User: What is the target, and where does the antibody sit?

The target: MGEDALTDKWAKGVEVFDAVYGKGSAKMVASVPRSPYLTETVEHLFGDIWATSALSIRDKRLMVIGATTMLGRADLLEIQIAGAILNGEITDEQFEEMKLLMLFYAGAGNTTALSQGIDMARKRAATLREED

The starting Fv: VH: QVQLLQGGAGLLKPSETLSLTCAVYGGPFSGGIWSWIRQPPGKGLEWIGEIDGEDVTNYNPSLESRISISVDTSKNQVFLRVRFVTAADTAVYFCSGLLWDEELGELIYIWGQGTMVTVSS VL: DIVMTQSPLSLPVTPGEPASISCRSSQSVEEFEGYTFLVWYLQKPGQAPHLLIYLASYRGSGVPGRFSGSGSGTDFTLKISRVEVEDVGVYYCMQRTIISLTFGQGTKLEIK

Model: It is a carboxymuconolactone decarboxylase-like domain-containing protein from an unclassified Novosphingobium. The site centres on target S25 to R34, a helix running into a loop, with F17 and R124 nearby. The light chain covers hydrophobic M28 and V32, while heavy E50 pairs with K27. Numbering is sequential along each chain. All structures and binding effects here are computed, not measured.

User: What does light E30Q do?

Model: Predicted affinity is about unchanged. Glutamate pairs with target R73 but lies near the like-charged D75. Glutamine gives up the salt bridge and hydrogen-bonds to D75 and through the backbone to R124, so gains and losses may cancel. The parent sequence stays.

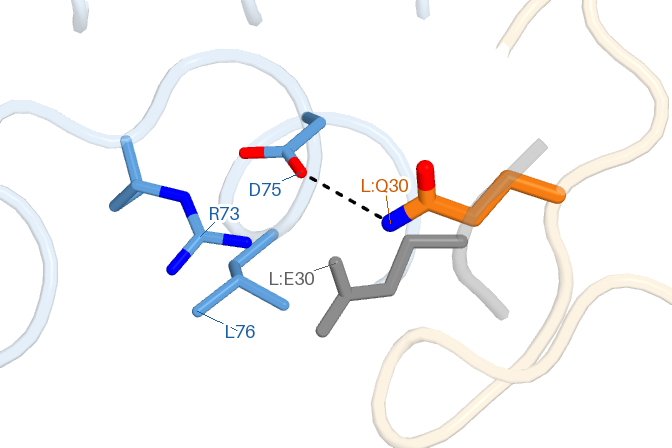
Light E30Q near target R73 and D75, with the old side chain gray, the new one orange and target residues blue. The close-ups each come from a single predicted structure, whose polar contacts are dashed; the discussion ignores those that don't recur across predictions.

User: And light F32Y with light R96Y?

Model: The pair ranks worse and is dropped. Light F32 lies among target F17, Y21, M28 and I79, and light R96 touches M28. A hydroxyl may suit that greasy patch poorly, but the variant has no reliable pose and neither substitution is isolated.

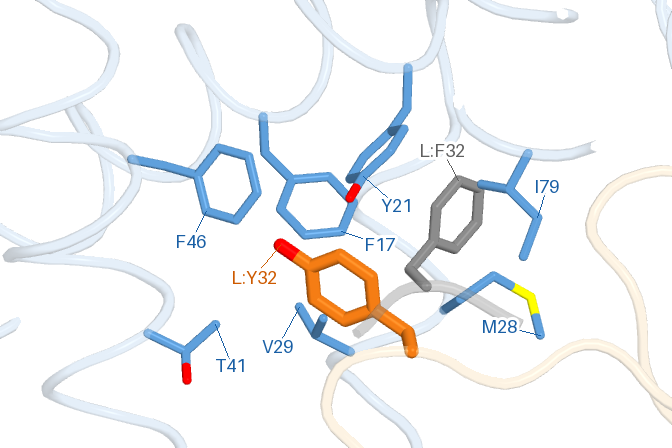
Light F32Y, overlaid on the parent's pose, with target F17, Y21, M28 and I79.

User: What about light Y35Q?

Model: It ranks about the same and is not kept. Tyrosine rests on target V32 and L38, whereas glutamine only grazes Y37, suggesting that this packing contributes little.

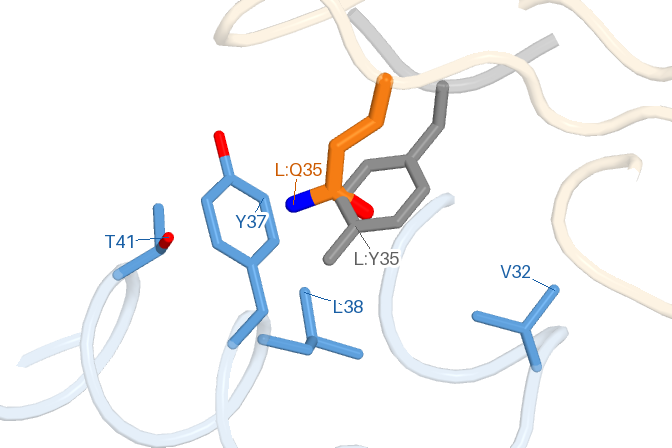
Light Y35Q with target V32, Y37 and L38.

User: How does light F37Y fare?

Model: Predicted affinity is far lower, so phenylalanine stays. Its ring sits against target M28, S31 and V32, perhaps leaving no room for an added hydroxyl, though the variant's pose is too uncertain to tell.

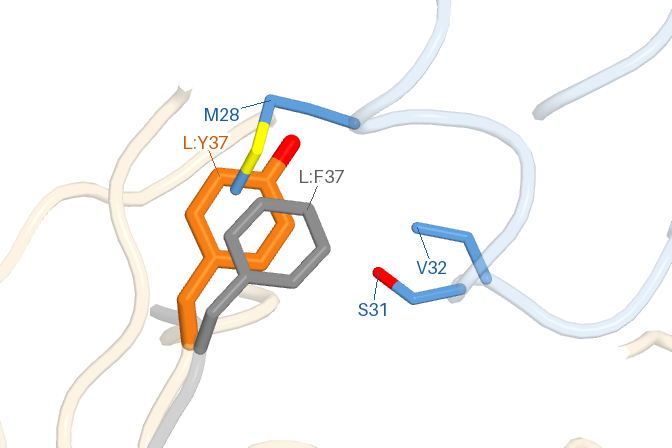
Light F37Y, overlaid on the parent's pose, with target M28, S31 and V32.

User: And heavy D52N?

Model: It is predicted to bind much worse and is discarded. Aspartate only brushes target K27, and the variant cannot be placed reliably. Losing a negative charge near that lysine could matter, but so faint a contact hardly explains the drop.

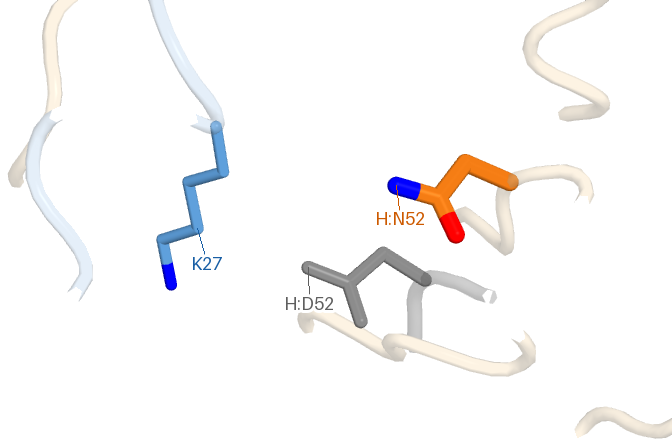
Heavy D52N beside target K27.

User: What happens with heavy E54R and light T97S?

Model: Predicted affinity increases greatly, and this becomes the parent sequence. Heavy E54 has no stable contact, while arginine forms a salt bridge with target D18. Light 97 skims M28 either way. The pose also shifts: heavy I33 reaches target A30, heavy V56 meets K23 and heavy N58 hydrogen-bonds to K27, while light S28 leaves D75 and light E31 loses its bridge to R124. The charge reversal is a plausible cause, but this round cannot separate the substitutions.

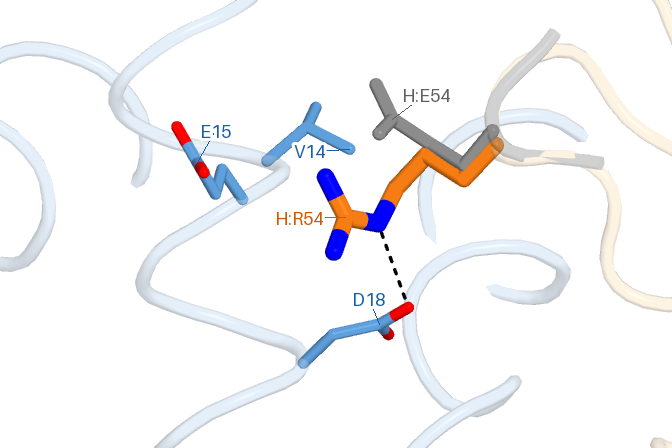
Heavy E54R with target V14, E15 and D18, the old binder overlaid on the new pose.

User: How about heavy Y59L with heavy L98F?

Model: By the model, this variant is less likely to bind, and it is set aside. Heavy 59 hardly reaches target E131 in either form. Phenylalanine touches S31 as leucine does, but heavy I33 loses A30, possibly because the larger ring nudges the interface.

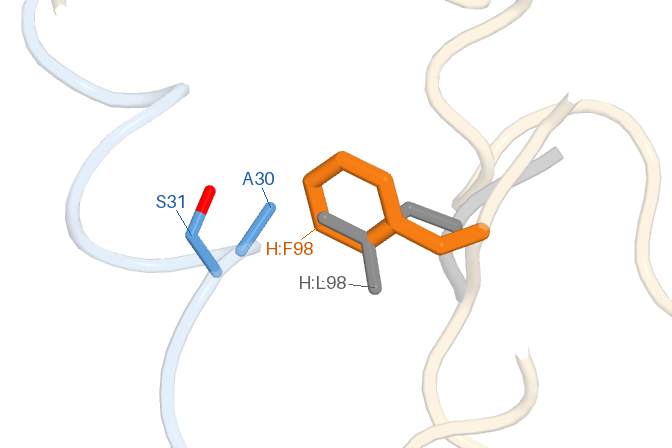
Heavy L98F with target A30 and S31.

User: And light F32Q with light S97L?

Model: Predicted affinity decreases sharply, so neither carries forward. In the parent sequence, light F32 nestles among target F17, M28, V29 and V32, an unlikely home for a polar amide. Leucine also adds bulk where serine skims M28. With no dependable pose, either could be responsible.

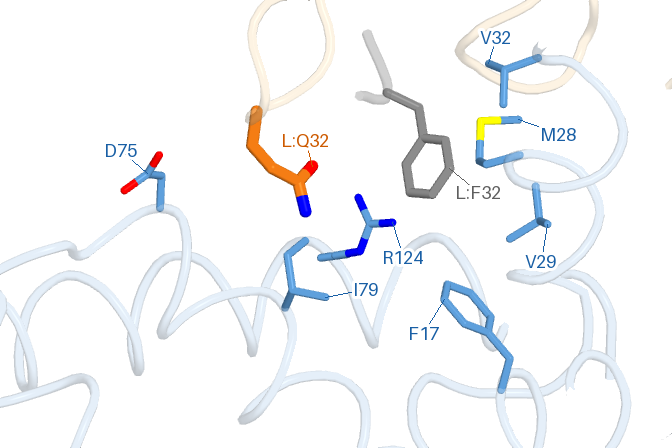
Light F32Q, overlaid on the parent's pose, with target F17, M28, V29 and V32.

User: What do heavy N58L and heavy Y109R do?

Model: Together they rank far worse and are rejected. Leucine cannot keep asparagine's hydrogen bond to target K27, and arginine loses tyrosine's faint touch on S31. A greasy group beside the lysine or the extra positive charge might be costly, and new contacts elsewhere evidently do not compensate.

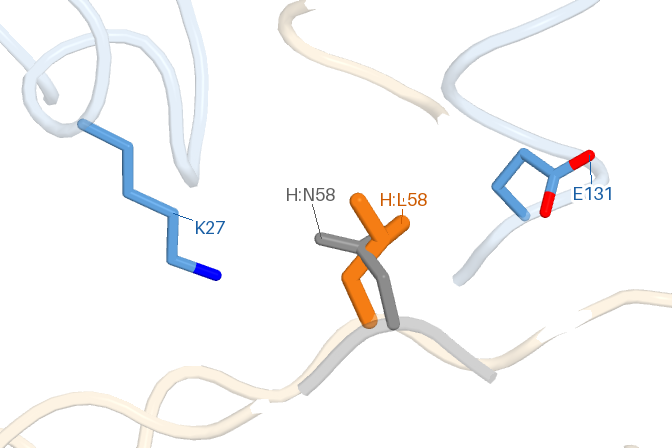
Heavy N58L with target K27 and E131.

User: What about heavy D52E with light E33Y?

Model: Predicted affinity holds about level, and the parent sequence stays. Glutamate keeps the packing on target K27 and, unlike the earlier asparagine, the negative charge. Tyrosine settles against target Y37, which light E33 only grazes, but heavy R54 loses its bridge to D18, perhaps offsetting that gain.

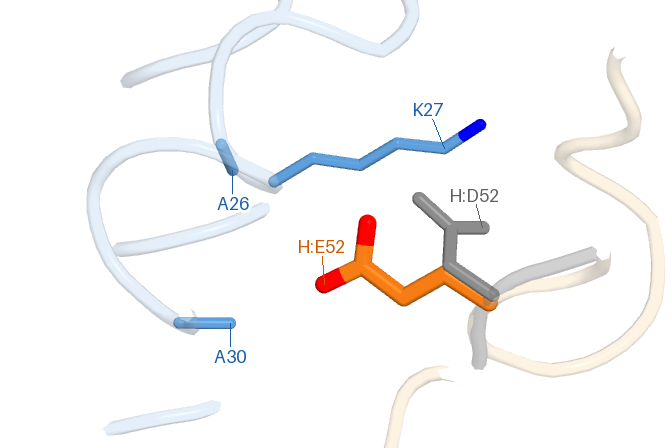
Heavy D52E with target A26, K27 and A30.

User: And heavy V56I with heavy L107T?

Model: This pair is predicted to bind worse and is not retained. Isoleucine keeps valine's contact with target K23 but trades K27 for G24. Leucine covers S31 and V32, whereas the smaller, polar threonine only skims that region. Either loss of packing could account for the result.

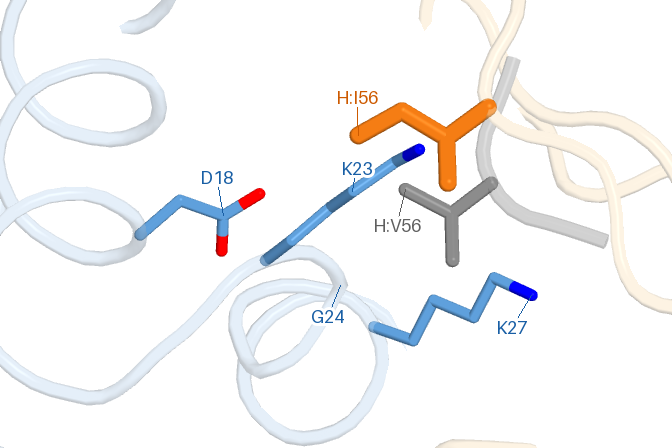
Heavy V56I with target K23, G24 and K27.

User: How do heavy Y59I and light F32Y fare together?

Model: Predicted affinity is much lower, so both are dropped. No trustworthy pose emerges. Heavy Y59 is marginal at target E131, while light F32 fills the hydrophobic patch around F17 and V29. Every replacement of light F32 so far accompanies a decline, but so does every replacement of heavy Y59, and none is tested alone.

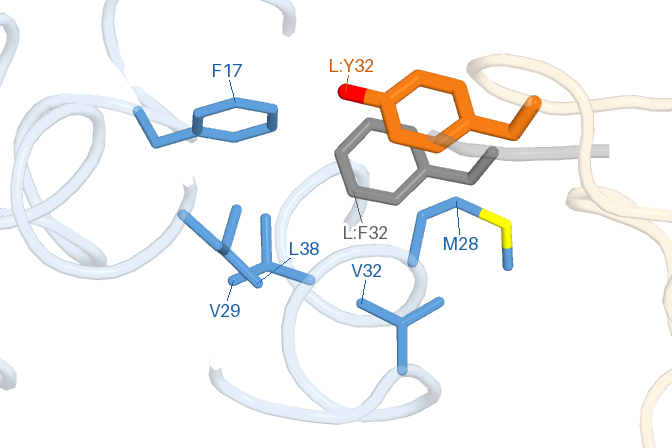
Light F32Y, overlaid on the parent's pose, with target F17, M28, V29 and V32.

User: What does light F37K do?

Model: The ranking barely moves, and phenylalanine is kept. Lysine gives up ring packing on target M28 and V32 but hydrogen-bonds to S31 and the M28 backbone. Elsewhere, light F32 loses F17 and light E30 its bridge to R124. Polarity is apparently tolerated here, so tyrosine's earlier trouble may be its rigid, longer shape.

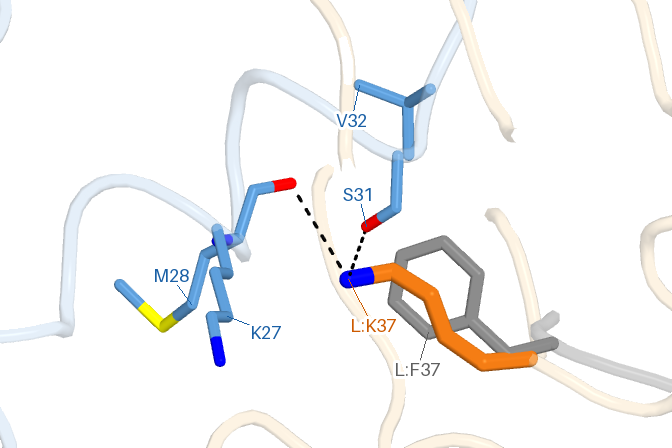
Light F37K with target M28, S31 and V32.

User: And light R96E?

Model: Predicted affinity is higher, making this the parent sequence. Arginine leans on target M28, while glutamate lies against K27 and hydrogen-bonds to S31. The light S97 backbone gains a hydrogen bond to K27 as heavy N58 loses its own. An acid probably suits the lysine's surroundings better than another positive charge.

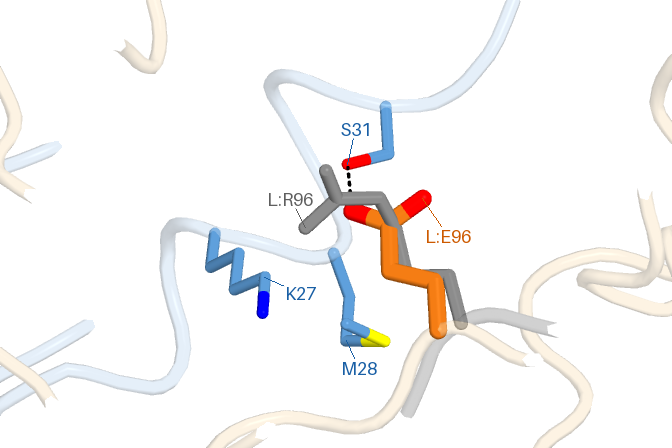
Light R96E with target K27, M28 and S31.

User: Which design is best overall?

Model: The one carrying heavy E54R, light T97S and light R96E. It ranks far better than the start, with moderate confidence in its predicted interface.

Its sequence: VH: QVQLLQGGAGLLKPSETLSLTCAVYGGPFSGGIWSWIRQPPGKGLEWIGEIDGRDVTNYNPSLESRISISVDTSKNQVFLRVRFVTAADTAVYFCSGLLWDEELGELIYIWGQGTMVTVSS VL: DIVMTQSPLSLPVTPGEPASISCRSSQSVEEFEGYTFLVWYLQKPGQAPHLLIYLASYRGSGVPGRFSGSGSGTDFTLKISRVEVEDVGVYYCMQESIISLTFGQGTKLEIK

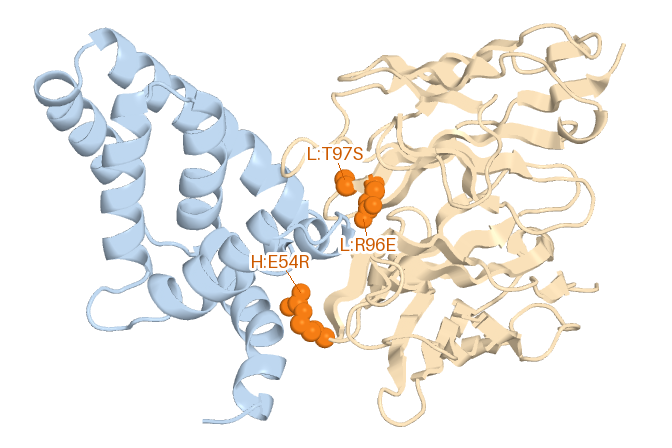
The final complex, target pale blue and binder pale orange, with side chains that differ from the start as orange spheres.

User: What does this target want from a binder?

Model: The predictions favor acidic or hydrogen-bonding groups around target K27, from heavy 50, 52 and 58 and light 96, and arginine at heavy 54 facing D18. They also favor hydrophobic cover from M28 to P33, supplied by light F32 and F37 and heavy L98 and L107. Light 30 and 35 appear more forgiving, and light 37 accepts lysine.

The clearest things to avoid are tyrosine at light 37 and asparagine at heavy 52. Paired substitutions argue more tentatively against polar replacements at light 32 or heavy 107, extra bulk at light 97 or heavy 98, and leucine at heavy 58.